# Reading a two-helix minibinder against a sulfur carrier protein

The surface this binder covers is mostly greasy. Its center is a helix near the target's C-terminus, lined with Phe, Leu, Ala and Met, and beside it are strands and loops that add more hydrophobic side chains and a few charged ones. The target is the molybdopterin synthase sulfur carrier subunit from Trichogramma, a small protein that carries sulfur for molybdenum cofactor synthesis. The binder is a 64-residue minibinder that lays two helices across that face.

Target sequence: MSSSSGSQQQVRVKVLFFAQARELAGVSESELLLPARLASNDLKGRLISEFHLSLIGGVFVVALNESFVEEDTHLELRESDEIAVIPPLSGGAFYDLLLVAFRMCYE

Starting binder: QLTPNEALKEALKALYKEVKKNPDDDFKETARAILRLFEKAAEKLPNISEEIKELFEALKKALQ

Modelled complex:
């Protein structure tokens, strides 16, 4: 019957903020209208600009539906997907260890 | 060089130490979110050690 939707349709996603990200954003959750297909780096940049996250902009982890979002990848978003913004719990050594573990397990 | 199992084990051990150092509810909520990401990552691995399974259980209990 109908053809597929357009190539750059927008979807509304839920955004959840933890700890310092919640303080910077000023809310515990929000919504964001995003292209259904976008680069993960563009998602991170959009989150920083929309929710004033520059203070943690180089170090927060992004999850899509409870799955780690790696840098330099592409995402397909659906209506009502959930994005989590998770700042580091402690210093950079812990953050680096987290990233190594995620990359090794997801690859 | 770390294997995926070794990397996961070290990350879970480090997370456990951070959870024990900081019992506040906001920290725990964040730690639970991180633990769920590791649970999803572990599902992708063919064989996880008993030590890793025990670490997951210890973290779940600590974060109840």
């Amino acid at each position: 019957m109908s053809s597929s939707s357009g190539s750059q349709q927008q979807v509304r996603v839920k955004v959840l903020f933890f700890a310092q990200a919640r303080e910077l954003a000023g809310v515990s959750e929000s919504e964001l209208l995003l292209p259904a297909r976008l680069a993960s780096n563009d998602l991170k940049g959009r989150l920083i600009s929309e929710f004033h996250l520059s203070l943690i902009g180089g170090v927060f982890v992004v999850a899509l539906n409870e799955s780690f979002v790696e840098e330099d990848t592409h995402l397909e978003l659906r209506e009502s997907d959930e994005i989590a913004v998770i700042p580091p719990l402690s210093g950079g050594a812990f953050y680096d260890l987290l990233l190594v573990a995620f990359r090794m397990c997801y690859e | 060089q770390l294997t995926p199992n070794e990397a996961l084990k070290e990350a879970l051990k480090a997370l456990y130490k951070e959870v024990k150092k900081n019992p506040d509810d906001d920290f725990k909520e964040t730690a639970r979110a991180i633990l769920r990401l590791f649970e999803k990552a572990a599902e992708k691995l063919p064989n996880i050690s008993e030590e890793i399974k025990e670490l997951f259980e210890a973290l779940k209990k600590a974060l109840q």

Helix 1 of the binder ran along the target's Phe94, Leu97, Ala101 and Met104. Helix 2 covered more ground: Asp26 and Glu29 paired with the target's Arg22, Arg36 paired with its Glu66, and Phe27, Ile34, Leu37 and Phe38 filled the greasy middle. Nothing here went to the bench: the structures are computed, and every effect on binding is a model's prediction. Each trial below was compared with the working design, meaning the best one so far.

## The far end of helix 2 and the greasy middle

Trial 1 was K44H, near the end of binder helix 2. The predicted affinity annotation for K44H was no departure from the working design, so Lys44 stayed. Lys44 had packed against the target's Tyr106, and His44 did the same. Trading a long charged chain for an aromatic ring kept that contact, which fits the flat result.

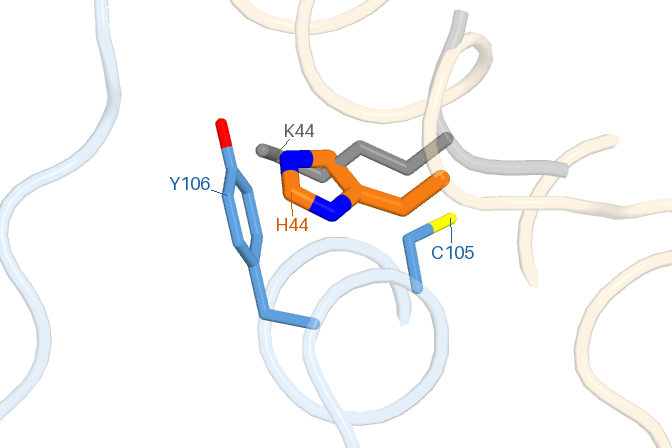
Close-up of K44H beside the target's Cys105 and Tyr106, with the old side chain in gray, the new one in orange and the target's residues in blue. Throughout, dashed lines are the polar contacts of just the one model drawn; the text counts only contacts that most of the models share.

Trial 2 joined L15M + L37N, one swap on each binder helix. Given this pair, the variant was expected to fall far short of the working design in binding the target, and it was dropped. Leu15 had packed on the target's Phe94, and Leu37 on its Ala63, Glu66 and Phe102. The new side chains could not be placed reliably, so there are no new contacts to compare. Asn37 would bring a polar group to a largely greasy site, which probably hurt, but the pair doesn't separate its share from Met15's.

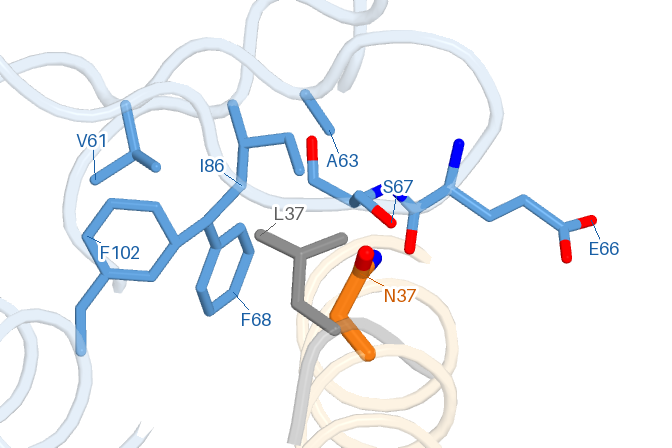
Close-up of L37N, with the target's Val61, Ala63, Glu66, Ser67, Phe68, Ile86 and Phe102 drawn.

Trial 3 was F38L, in the middle of binder helix 2. Once F38L was adopted, the binder was predicted to bind the target more tightly, and it became the working design. Phe38 had packed on the target's Leu98, Ala101 and Phe102; Leu38 kept Leu98 and Phe102 but let go of Ala101. Meanwhile the binder's Ala7 picked up Val100. The smaller side chain may simply have suited the space better, though the contact changes are too modest to prove it.

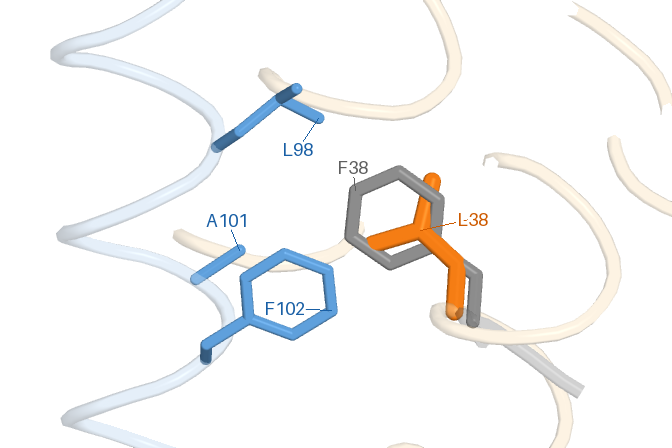
Close-up of F38L against the target's Leu98, Ala101 and Phe102.

## The rim of helix 2 and the start of helix 1

Trial 4 joined F27L + R36Q, both on binder helix 2. Seemingly, this variant's predicted affinity was far lower than the working design's, so neither swap was kept. Phe27 had packed on the target's Leu89, while Leu27 only grazed it. Arg36 had formed a salt bridge with the target's Glu66; Gln36 kept a hydrogen bond but, being neutral, lost the charge pairing. Either loss could plausibly matter, and the trial can't divide the blame.

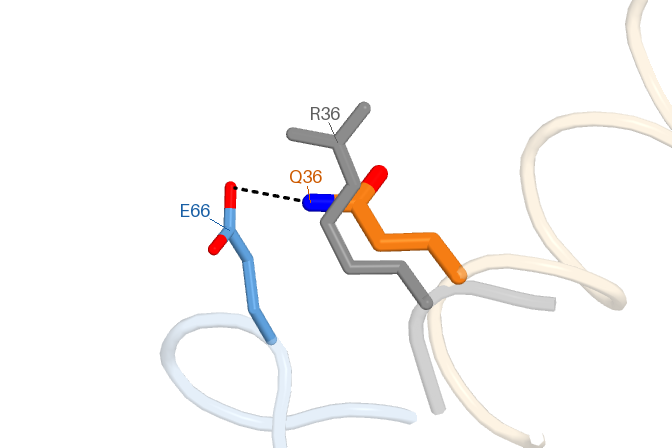
Close-up of R36Q facing the target's Glu66.

Trial 5 joined L2M + K44H, bringing back the histidine from trial 1 alongside a change in the binder's N-terminal loop. Under L2M + K44H, the predicted affinity moved upward, and both swaps were carried forward. The contacts hardly explain it: residue 2 only brushed the target's Val100 and Met104 before and after, and residue 44 packed on Tyr106 either way. K44H had been neutral on the starting design, which hints that Met2 or the new background contributed, but Met2 was never tried alone.

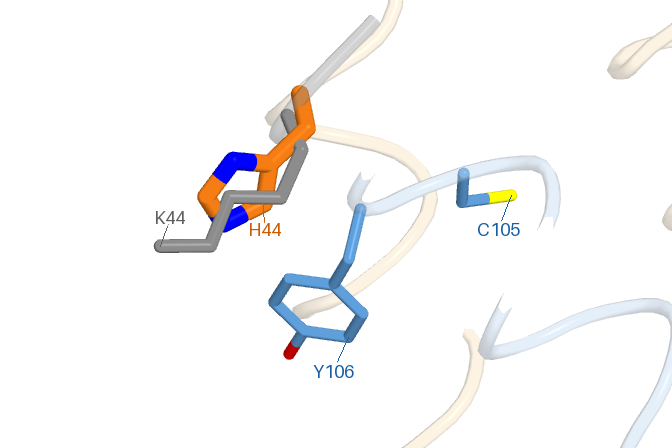
Close-up of K44H in the second pairing, with the target's Cys105 and Tyr106 drawn.

Trial 6 joined P4E + E18K, at opposite ends of binder helix 1. The takeaway for this pair was that predicted binding deteriorated, so the working design stood. Glu4 still packed on the target's Met104, as Pro4 had. Glu18 had packed on and hydrogen-bonded to the target's Ser90; Lys18 kept the hydrogen bond and packed on Leu89 and Phe94 instead. So the variant lost little visible contact. A charged Glu4 beside greasy Met104 may have been unfavorable, but the two swaps can't be told apart.

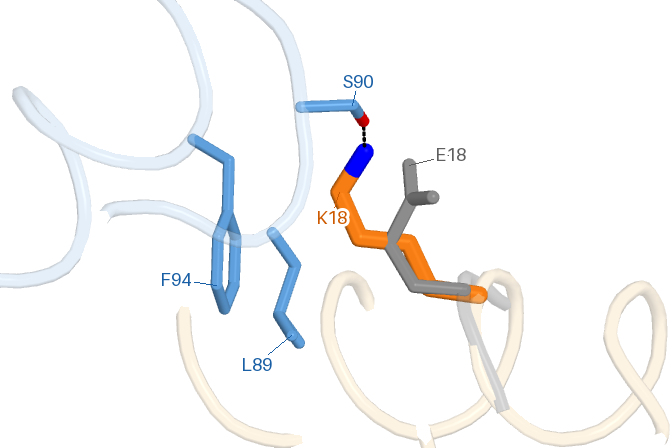
Close-up of E18K near the target's Leu89, Ser90 and Phe94.

## Where the two helices meet the target's helix

Trial 7 was A11V, midway along binder helix 1. The predicted affinity annotation for A11V was no departure from the working design, so Ala11 stayed. Ala11 had only skimmed the target's Phe94, Leu97, Leu98 and Ala101, whereas Val11 packed on all four. The binder's Ala7 also gained Ala101. More greasy contact brought no predicted gain, perhaps because the extra bulk had a cost of its own.

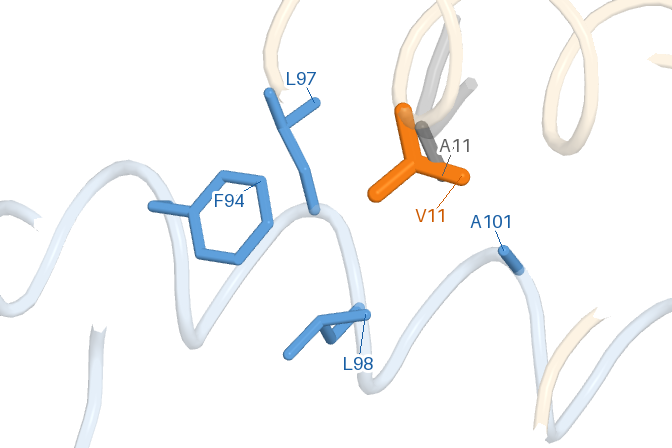
Close-up of A11V over the target's Phe94, Leu97, Leu98 and Ala101.

Trial 8 was L37I, back in the center of binder helix 2. Given L37I, the variant was expected to fall short of the working design in binding the target, so Leu37 was kept. Both residues packed on the target's Ala63, Glu66 and Phe102, but Ile37 exchanged Ser67 for Phe68. Elsewhere, the binder's Ala7 lost Val100 and Met104 while gaining Ala101, and Leu38 lost Leu98. Leu and Ile are equally greasy and about the same size, so the difference in shape is the likelier culprit.

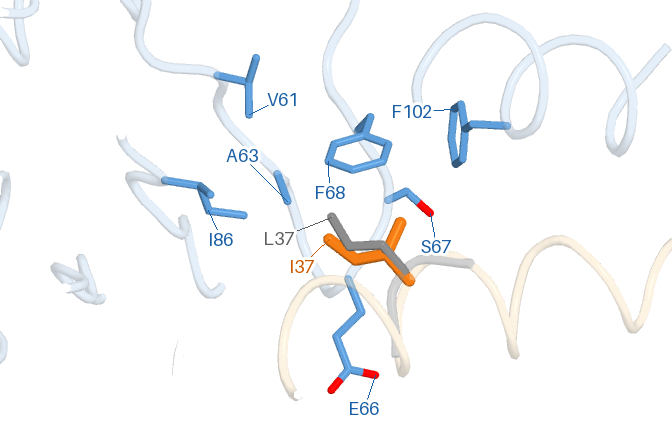
Close-up of L37I among the target's Val61, Ala63, Glu66, Ser67, Phe68, Ile86 and Phe102.

Trial 9 was A41V, where binder helix 2 crosses the end of the target's helix. Once A41V was adopted, the binder was predicted to bind the target much more loosely, and the swap was rejected. Ala41 had packed on the target's Phe102, Cys105 and Tyr106. Val41 had no reliable placement, so its contacts can't be read. Added bulk at a close-packed spot is a reasonable suspicion.

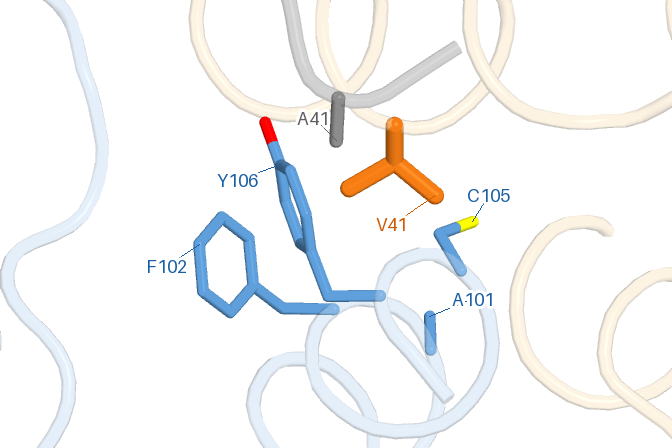
Close-up of A41V with the target's Ala101, Phe102, Cys105 and Tyr106 drawn.

Trial 10 was A41L, at the same position. Seemingly, the A41L variant's predicted affinity was far lower than the working design's, and Ala41 remained. This time the side chain could be placed: Leu41 packed on the target's Ala101, Phe102 and Cys105 but no longer on Tyr106. The binder's Leu38 lost Phe102, and Ala7 traded Val100 for Ala101. That looks like a larger side chain disturbing its neighbors.

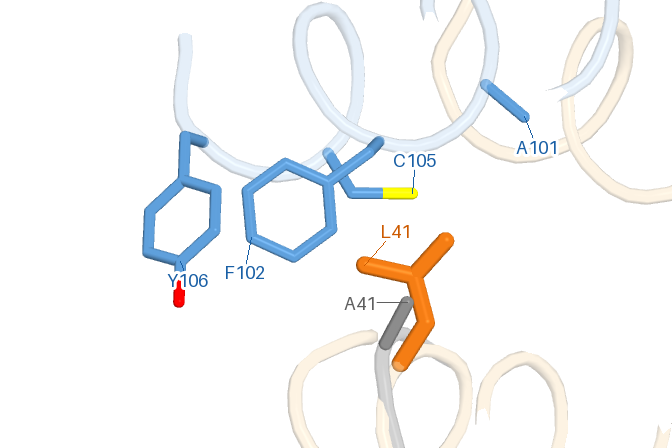
Close-up of A41L with the target's Ala101, Phe102, Cys105 and Tyr106 drawn.

## The flanks: Glu18, Leu15 and Lys40

Trial 11 was E18D, on binder helix 1. Under E18D, the predicted affinity moved downward, so Glu18 stayed. Glu18 had both packed on and hydrogen-bonded to the target's Ser90; Asp18 kept only the hydrogen bond. The charge was unchanged, so the shorter side chain's lost packing is the likeliest reason.

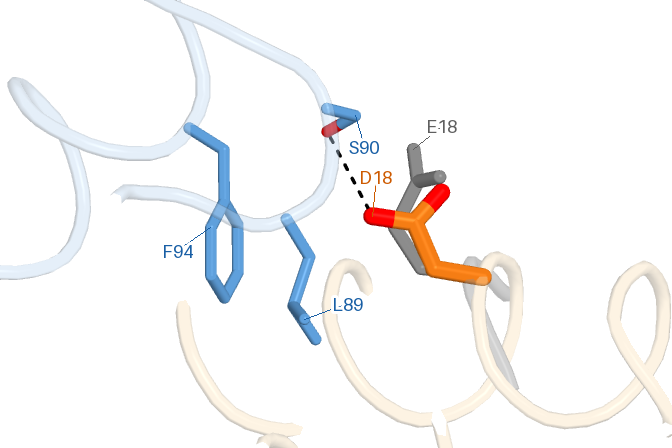
Close-up of E18D near the target's Leu89, Ser90 and Phe94.

Trial 12 joined K40T + A41V, neighbors on binder helix 2. The takeaway for this pair was that predicted binding deteriorated badly, and neither swap was kept. Lys40 had only brushed the target's Asn65, Glu66, Ser67 and Tyr106, while Ala41 had packed on Phe102, Cys105 and Tyr106. Neither new side chain was placed reliably. A41V alone had already done this much harm, so the trial says little about Thr40.

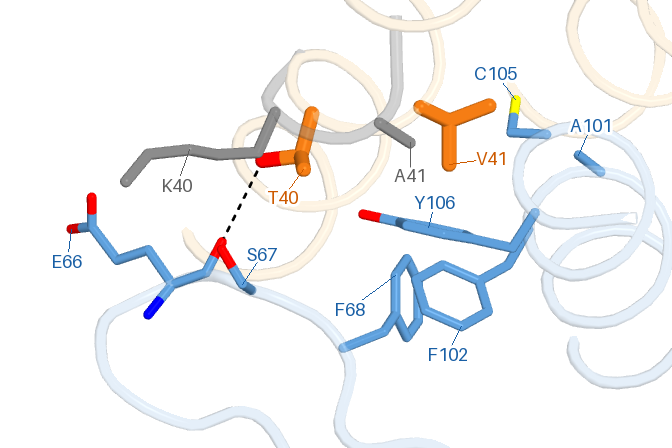
Close-up of A41V and K40T, with the target's Glu66, Ser67, Phe68, Ala101, Phe102, Cys105 and Tyr106 drawn.

Trial 13 joined L15Y + K40A, one swap per helix. The predicted affinity annotation for this pair was a steep decline from the working design, which stayed as it was. Tyr15 kept Leu15's packing on the target's Phe94 and added Leu89. Ala40 still grazed Glu66 and Tyr106 but lost its brush with Asn65 and Ser67. Tyr15's size and polar hydroxyl may have been unwelcome, yet the loss of Lys40 could also have counted.

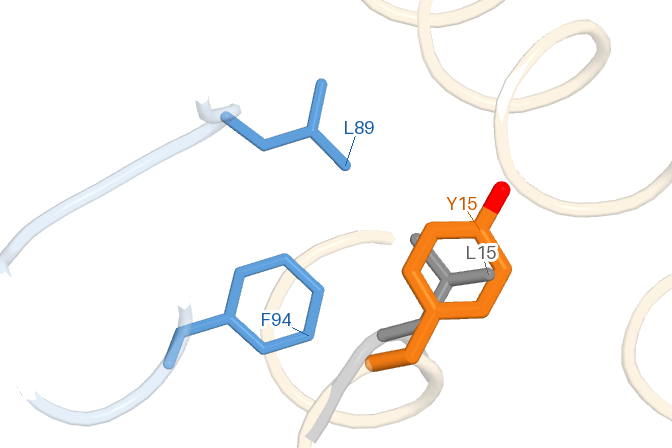
Close-up of L15Y against the target's Leu89 and Phe94.

Trial 14 was L15R, a single swap on binder helix 1. Given L15R, the variant was expected to fall far short of the working design in binding the target, so Leu15 was retained. Leu15 had packed on the target's Phe94; Arg15 had no dependable placement. Putting a positive charge where a greasy side chain had met an aromatic ring is the probable problem.

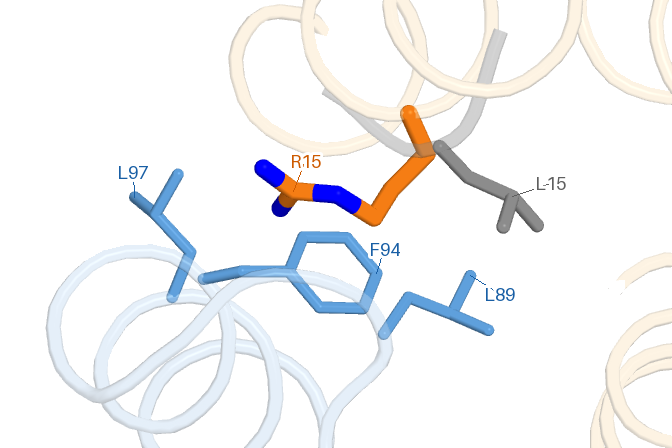
Close-up of L15R, laid onto the earlier design's pose, with the target's Leu89, Phe94 and Leu97 drawn.

Trial 15 joined K40L + A41V, again on binder helix 2. Once this pair was adopted, the binder was predicted to bind the target much more loosely, and it was discarded. The contacts at stake were those of trial 12, and again neither new side chain could be placed with confidence. Val41 was enough to account for the drop, leaving Leu40 unjudged.

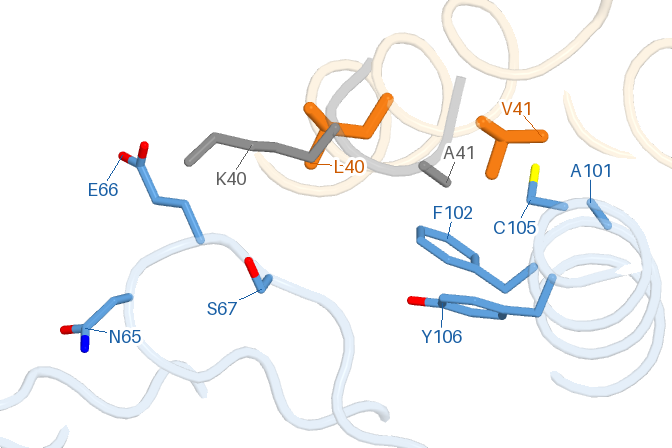
Close-up of A41V and K40L, with the target's Asn65, Glu66, Ser67, Ala101, Phe102, Cys105 and Tyr106 drawn.

## Ala11 once more

Trial 16 was A11L, on binder helix 1. Seemingly, the A11L variant's predicted affinity was far lower than the working design's, so Ala11 stayed. Leu11 packed on the target's Phe94, Leu97, Leu98 and Ala101, which Ala11 had only skimmed. In exchange, the binder's Ala7 lost Val100 and Met104, Ile34 lost Leu98, and Asp26 ended up near the target's Glu23, a like charge. The larger side chain probably pushed the helices out of a good fit.

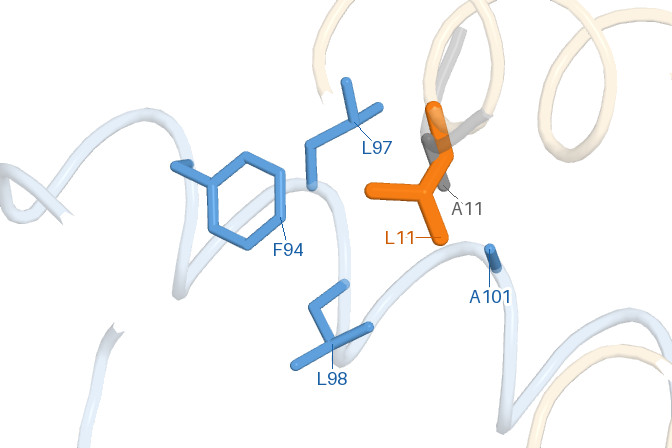
Close-up of A11L over the target's Phe94, Leu97, Leu98 and Ala101.

The best design overall was therefore the one from trial 5, carrying L2M + F38L + K44H, with predicted binding far better than the start's.

Final binder: QMTPNEALKEALKALYKEVKKNPDDDFKETARAILRLLEKAAEHLPNISEEIKELFEALKKALQ

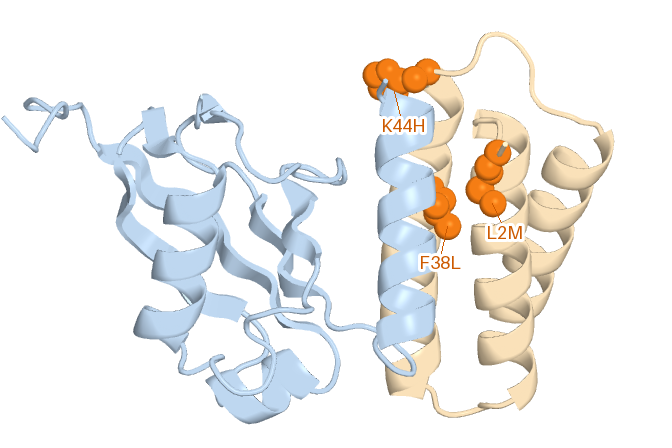
The whole final complex, with the target in pale blue, the binder in pale orange and the side chains that differ from the start as orange spheres.

## What this target wants from a binder

The predictions favor a greasy core with small residues where the helices sit close. On binder helix 2, they favor Leu at 37 and 38, facing the target's Phe102, and Ala at 41, where both Val and Leu were predicted to be costly. On helix 1, they favor Leu at 15 against Phe94; Met, Tyr and Arg all came with large predicted losses, though only Arg was tested alone. Ala11 is best kept small: Val was tolerated, Leu was not.

At the rim, Glu18 suits Ser90, and shortening it to Asp was predicted to hurt. Keeping Phe27 on Leu89 and Arg36 paired with Glu66 looks sensible, but those two were only changed together. Asp26 and Glu29, paired with Arg22, were never varied, so their value is inferred from contacts alone. His44 against Tyr106 is acceptable, and its benefit alongside Met2 remains unassigned. The main thing to avoid is judging a swap by added contact: at positions 11, 15 and 41, bigger side chains that still touched the target were never predicted to help.